Fitting an antibody Fv to the galactitol utilization operon repressor

How do you cover a protein surface where acidic, basic and greasy side chains sit close together? Burying a charge costs it its water, so a binder must offer polar partners while still fitting closely against the nonpolar parts. That is the problem posed by this site on the galactitol utilization operon repressor of Enterobacteriaceae.

Target sequence, possibly a single domain: MNSFERRNKIVDLINTQGSVLVMDLSNTFGISEVTIRADLRLLEEKGLVTRFHGGAAKPGSHLAEGDNQEVILEDRYQLASDPKKRIAQAGCGNG

Starting Fv: VH: QVQLVQSGAEVRKPGASVTVSCKTSGYTFTSHAIVWVRQAPGQGLEWMGVISPKRGKTYFAQKFKGRVTLTRDTSTSTVFMELSSLRSDDTAIYYCARLENLLKKNFLTLAIAFWGQGTLVTVSS VL: DIVMTQSPLSLPVTPGEAASISCRSSQSLLYSPGNNYLDWYLQKPGQSPQLLIYLASNRYTGVPHRFSGSGSGTEFTLKISRVEAEDVGVYYCMQNYREETFGQGTKVEIK

All structures and binding changes here are computed, and none comes from a lab measurement. Numbering runs sequentially along each chain rather than following an antibody scheme. Each variant is built on the best design so far and compared with it.

1. With heavy-chain L99S and L110W and light-chain Y37H, the hold on the target is predicted to loosen. The original CDR-H3 leucines both lie against target L73, while Y37 in CDR-L1 rests on target H53 and hydrogen-bonds to its backbone. The variant cannot be placed reliably, but shrinking one leucine and enlarging the other may spoil the fit.

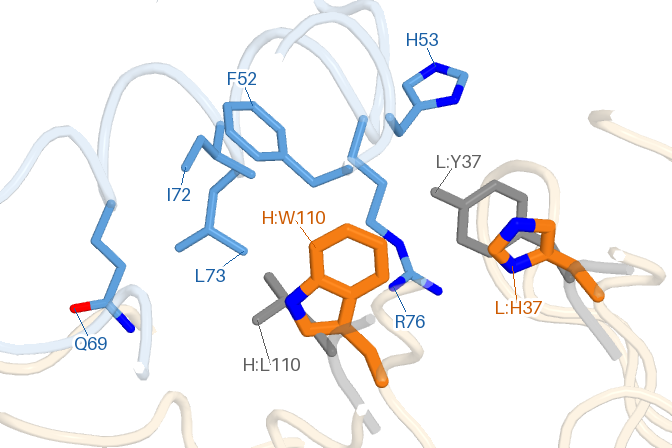
Heavy-chain L110W and light-chain Y37H near target H53, I72 and L73, with old side chains gray, new ones orange and target residues blue. Here and below, any dashes link polar atoms that lie close in one sampled model; the text counts only contacts that most of the models share.

2. Versus the best design so far, the variant with heavy-chain K57T and N106L and light-chain N96E is probably the weaker binder. Heavy-chain N106 in CDR-H3 hydrogen-bonds to the backbones of target E44 and R51, whereas the other two positions only graze the target. Leucine has no side-chain hydrogen bond to offer, a plausible cost, though the new pose is too uncertain to confirm it.

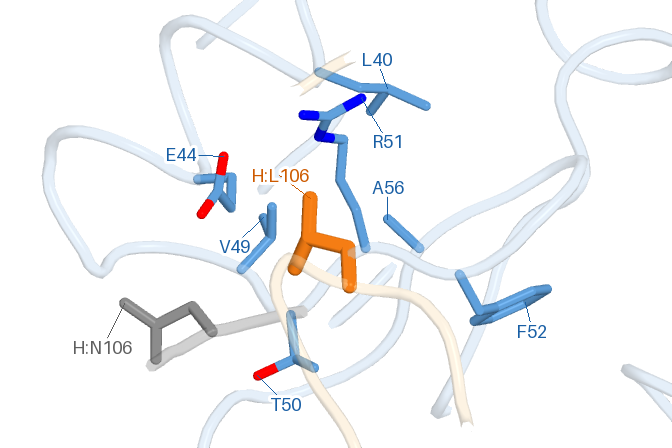
Heavy-chain N106L near target E44 and R51, overlaid on the earlier pose.

3. Heavy-chain K54R and R55K with light-chain N35D confer improved predicted binding. In CDR-H2, R54 keeps the salt bridge to target D67 and adds contact with target G66 and a backbone hydrogen bond to target E70. K55 trades the old E70 salt bridge for a backbone hydrogen bond. In CDR-L1, D35 turns a glancing contact with target R51 into a salt bridge. Better charge pairing may contribute, and all three replacements carry forward.

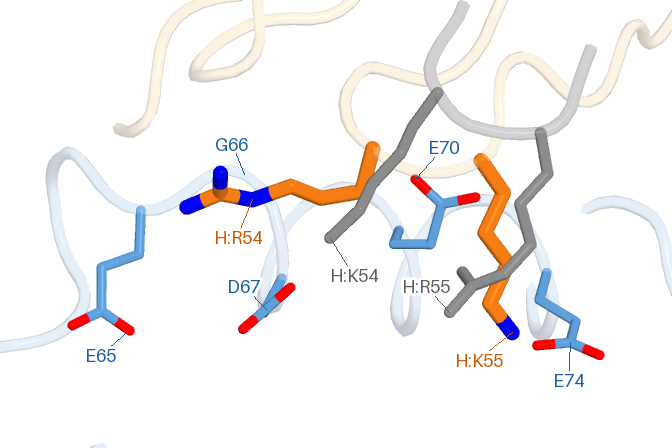
Heavy-chain K54R and R55K beside target G66, D67 and E70.

4. The replacements are heavy-chain R54H and L110M and light-chain S32R, and the expected effect is a looser hold. H54 hydrogen-bonds to target D67 but lacks the salt bridge, while M110 keeps the leucine's contacts. Light-chain S32 hydrogen-bonds to target R51, and arginine instead puts a positive charge beside it. Electrostatics seems the likeliest explanation.

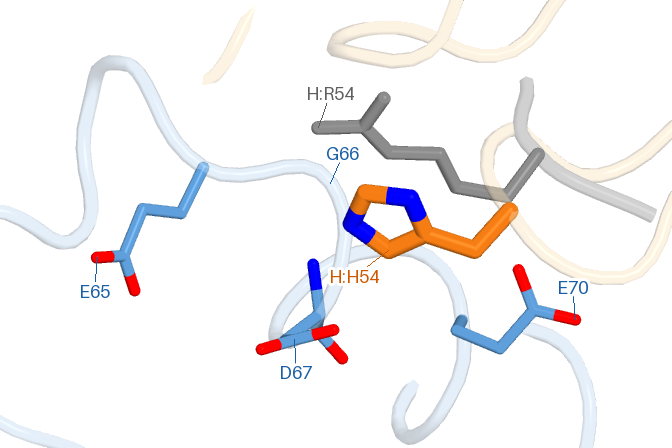
Heavy-chain R54H beside target D67 and E70.

5. The variant with heavy-chain Y59W and light-chain Y31N and P33R shows much poorer predicted binding. Originally, heavy-chain Y59 covers target L73 and Y77, light-chain Y31 meets target H53 and G54, and P33 leans on target R41. No dependable pose emerges, so losing the Y31 ring and bringing arginine toward R41 are only suspects.

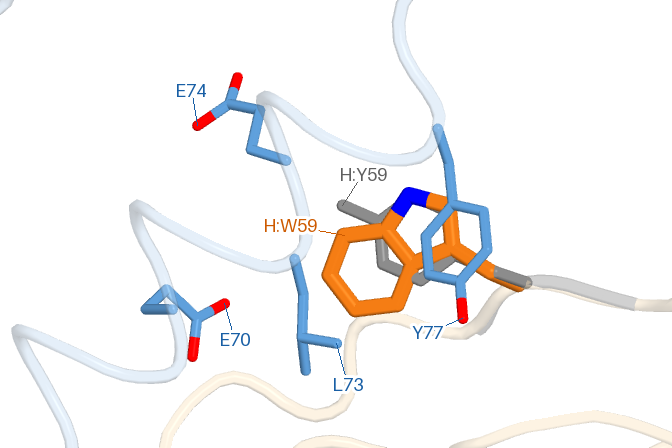
Heavy-chain Y59W near target L73 and Y77, overlaid on the earlier pose.

6. Here heavy-chain V50I and Y59W with light-chain P33S lower predicted binding. Both larger CDR-H2 residues still cover target L73 and Y77, and W59 also reaches target E74. However, S33 hardly reaches target R41, and heavy-chain P53 and R54 lose touch with target G66. The added bulk may displace the loop.

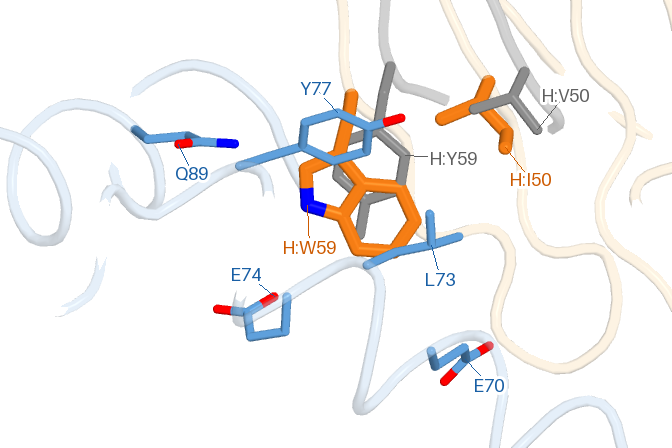
Heavy-chain Y59W and V50I beside target L73, E74 and Y77.

7. Provided heavy-chain S31D and L110G and light-chain N96D are present, the hold is expected to loosen sharply. S31 in CDR-H1 only skims the target, N96 in CDR-L3 makes a backbone hydrogen bond to target R76, and L110 nestles against target Q69, I72 and L73. The variant's placement is uncertain, but glycine would remove that nonpolar filling.

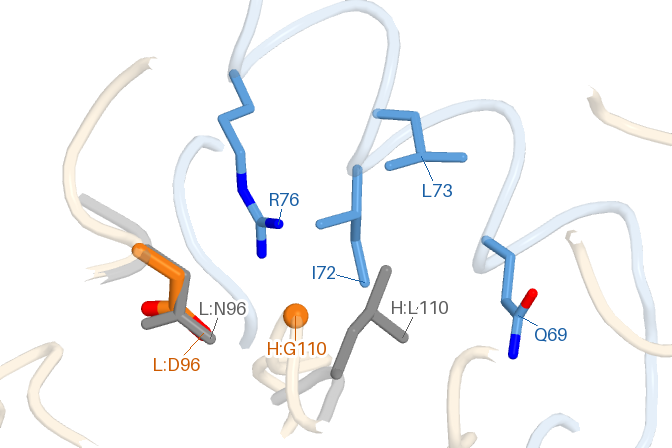
Heavy-chain L110G and light-chain N96D near target I72, L73 and R76, overlaid on the earlier pose.

8. Versus the best design so far, the variant with heavy-chain R54Y and F107G and light-chain E99D is probably a far weaker binder. Tyrosine cannot reproduce the R54 salt bridge to target D67, and glycine removes the CDR-H3 ring lying on target R51 and F52. Light-chain E99 merely brushes target Y77. Without a trustworthy pose, the blame cannot be divided.

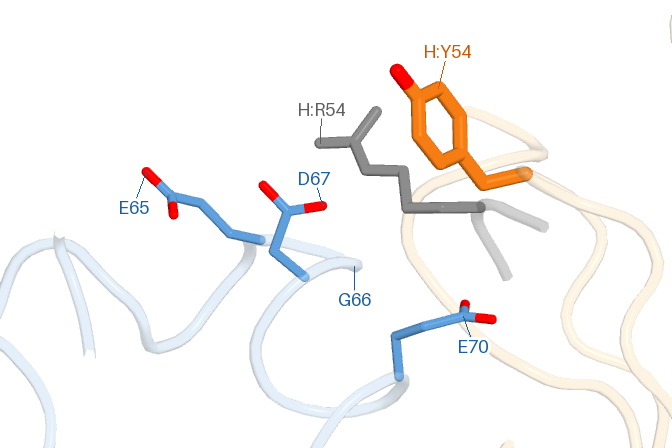
Heavy-chain R54Y near target D67 and E70, overlaid on the earlier pose.

9. Heavy-chain T30S and L110G with light-chain Y37A confer diminished predicted binding. Position 30 stays marginal, but G110 gives up the leucine's contacts for a backbone hydrogen bond to target R76, and A37 no longer reaches target H53. The pose shifts, suggesting that the lost side chains help seat the Fv.

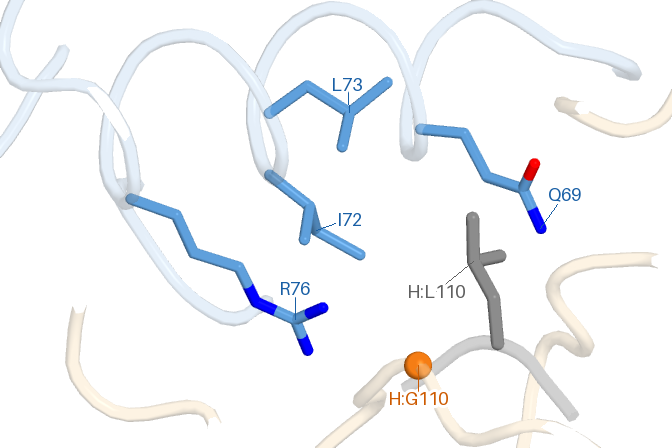
Heavy-chain L110G near target Q69, I72, L73 and R76.

10. The replacements are heavy-chain S31D and light-chain Y37E and N96Q, and the expected effect is a much tighter hold. D31 forms a backbone-to-backbone hydrogen bond with target G66, despite the like charge of target E65 nearby. E37 stays against target H53 and adds a hydrogen bond, while Q96 bonds to target R76 through its side chain instead of its backbone. These polar matches plausibly help, and all three carry forward. S31D also appears in variant 7, so a group's result says little about one member.

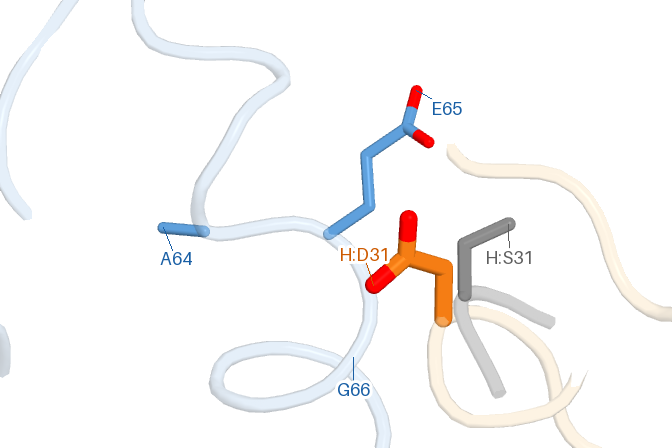
Heavy-chain S31D beside target E65 and G66.

11. The variant with heavy-chain K105G and light-chain P33E and E99L shows better predicted binding. E33 converts simple contact with target R41 into a salt bridge, and neighboring S32 switches its hydrogen bonding from target R51 to R41. L99 in CDR-L3 keeps the contact with target Y77 using a nonpolar side chain. Heavy-chain position 105 makes no lasting contact either way. The new charge pair is an appealing explanation, though not isolated, and all three carry forward.

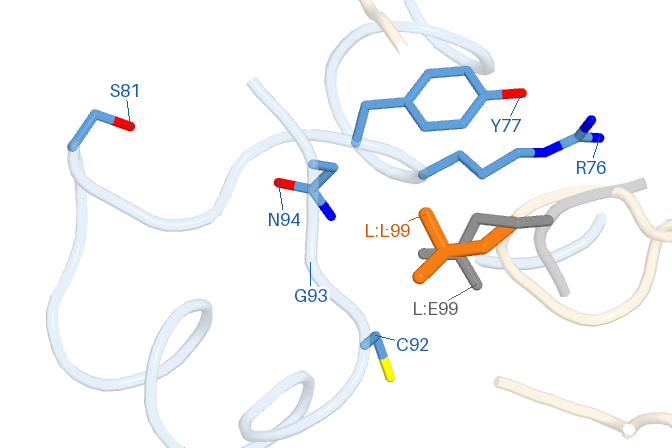
Light-chain E99L near target R76 and Y77.

12. Here heavy-chain D31E and L99K with light-chain Y31E greatly lower predicted binding. Heavy-chain E31 adds hydrogen bonds to the target backbone, but K99 loses target L73 and puts a positive charge near target R76. Light-chain E31 gains a salt bridge to target R51 while losing target R37 and G54, and light-chain S32 and E33 lose their bonds to target R41. The new bonds apparently cannot repay this disruption.

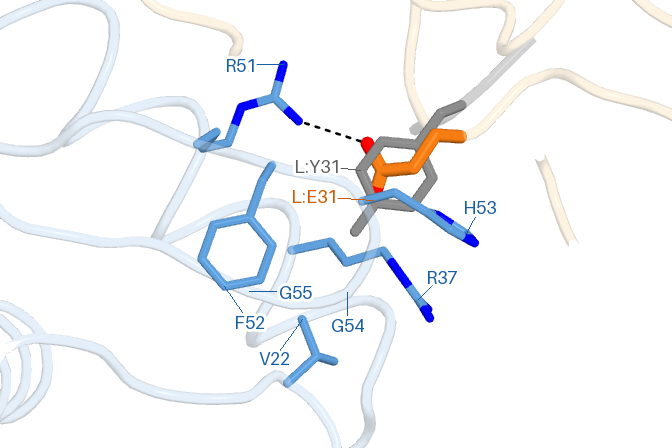
Light-chain Y31E near target R37, R51, H53 and G54.

13. With heavy-chain R54K and L108F and light-chain E37D, the hold is predicted to loosen greatly. K54 misses the salt bridge to target D67, although lysine makes it in the starting design. F108 in CDR-H3 keeps its backbone bond to target R51 but leaves target N68 and I72 for T50, F52 and H62. D37 retains its target H53 contacts, while light-chain E33 loses its salt bridge to target R41. Even conservative replacements can apparently rearrange this interface.

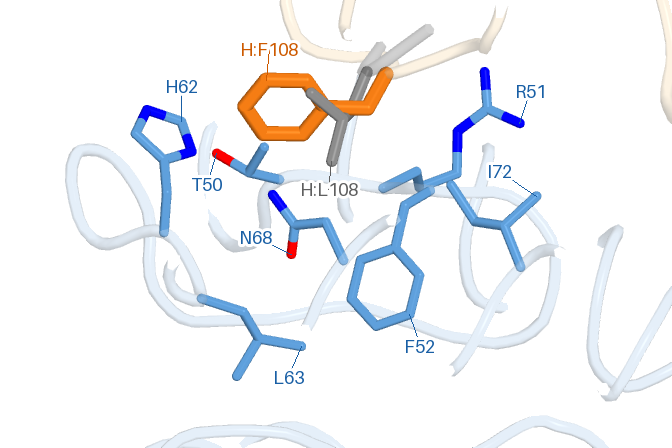
Heavy-chain L108F among target T50, F52, H62, N68 and I72.

14. Versus the best design so far, the variant with light-chain D35S, Y97K and L99W is probably much weaker. S35 abandons the salt bridge to target R51. In CDR-L3, K97 only grazes target H53, where the tyrosine sits firmly, and W99 still meets target Y77. Losing both a charge pair and a ring contact could explain the drop.

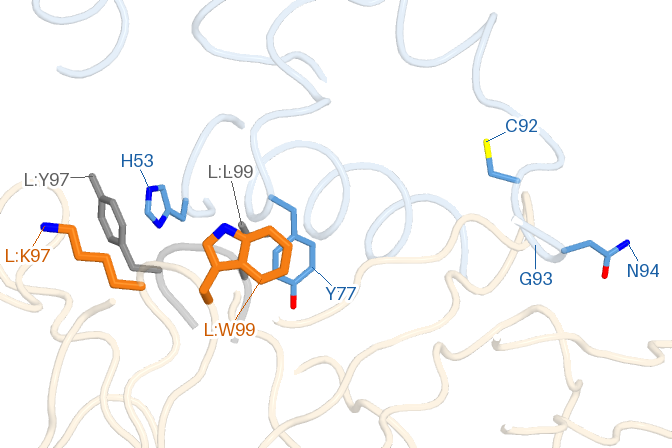
Light-chain L99W and Y97K near target H53 and Y77.

15. Heavy-chain V50I, R54N and Y59W confer diminished predicted binding. N54 offers target D67 a hydrogen bond in place of a salt bridge and sheds the arginine's close packing. I50 and W59 contact the same residues as in variant 6, again with no overall gain, though they are never tried alone.

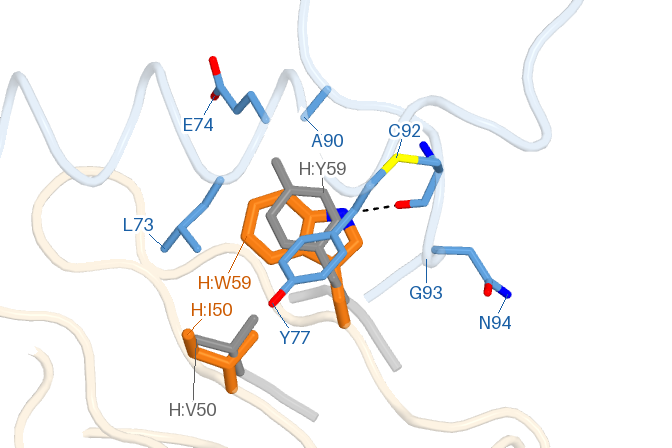
Heavy-chain Y59W and V50I against target L73, E74 and Y77.

16. The replacements are heavy-chain P53V, Y59E and F107L, and the expected effect is a much looser hold. Proline fits against target G66, Q69 and E70, whereas valine just skims E70. E59 keeps target Y77 but exchanges target L73 for L79, and L107 preserves the contacts with target R51 and F52. The contacts point mainly to a poorer CDR-H2 fit.

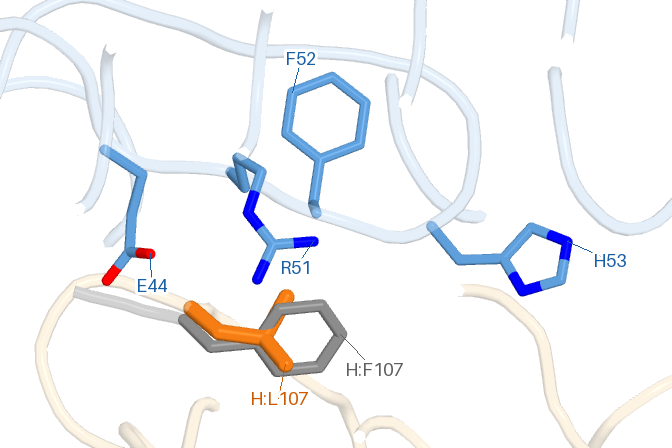
Heavy-chain F107L beside target R51 and F52.

17. The variant with heavy-chain S52R and N101Q and light-chain Y31P shows far poorer predicted binding. R52 in CDR-H2 expands a hydrogen bond with target E70 into salt bridges with target E70 and E74. However, Q101 in CDR-H3 leaves target L63 and Q69 for E65 and N68, and P31 keeps target H53 but loses R37 and G54. Added charge pairs seem unable to offset the displaced contacts.

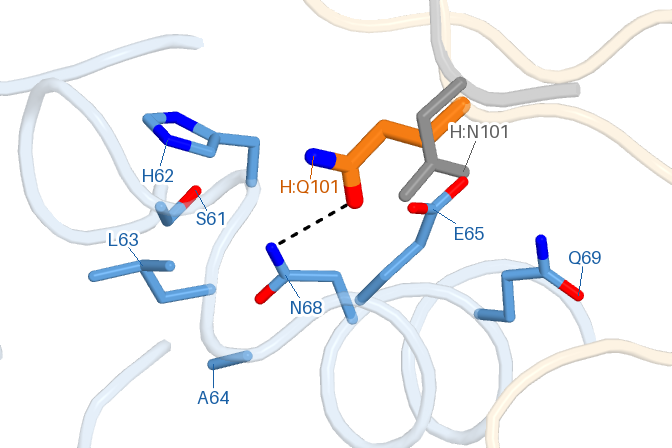
Heavy-chain N101Q among target L63, E65, N68 and Q69.

The best design overall is variant 11, with a confidently modelled interface and much better predicted binding than the start. It carries heavy-chain S31D, K54R, R55K and K105G, and light-chain P33E, N35D, Y37E, N96Q and E99L.

Final Fv: VH: QVQLVQSGAEVRKPGASVTVSCKTSGYTFTDHAIVWVRQAPGQGLEWMGVISPRKGKTYFAQKFKGRVTLTRDTSTSTVFMELSSLRSDDTAIYYCARLENLLKGNFLTLAIAFWGQGTLVTVSS VL: DIVMTQSPLSLPVTPGEAASISCRSSQSLLYSEGDNELDWYLQKPGQSPQLLIYLASNRYTGVPHRFSGSGSGTEFTLKISRVEAEDVGVYYCMQQYRLETFGQGTKVEIK

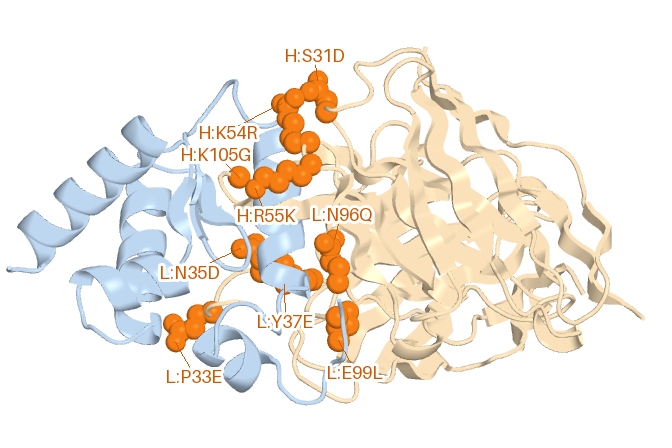
The final complex, with the target pale blue, the binder pale orange and side chains that differ from the start as orange spheres.

So what does this target want? Replacements always come in groups, so single-position preferences are inferences. On the heavy chain, the predictions favor R54 facing target D67, with S52, P53 and K55 fitted around target E70. They favor leucines at 99, 108 and 110 against target I72 and L73, and V50 and Y59 over target L73 and Y77. Heavy-chain N101 and N106 supply hydrogen bonds, and F107 covers target R51 and F52.

On the light chain, the predictions favor acids at 33 and 35 for target R41 and R51, and Q96 and E100 for target R76. Target H53 is best served by tyrosines at 31 and 97 alongside the hydrogen-bonding E37.

The predictions argue against putting positive charges beside the target's arginines, stripping contact residues down to glycine or alanine, enlarging side chains that already fit, and gaining a salt bridge at the expense of established contacts.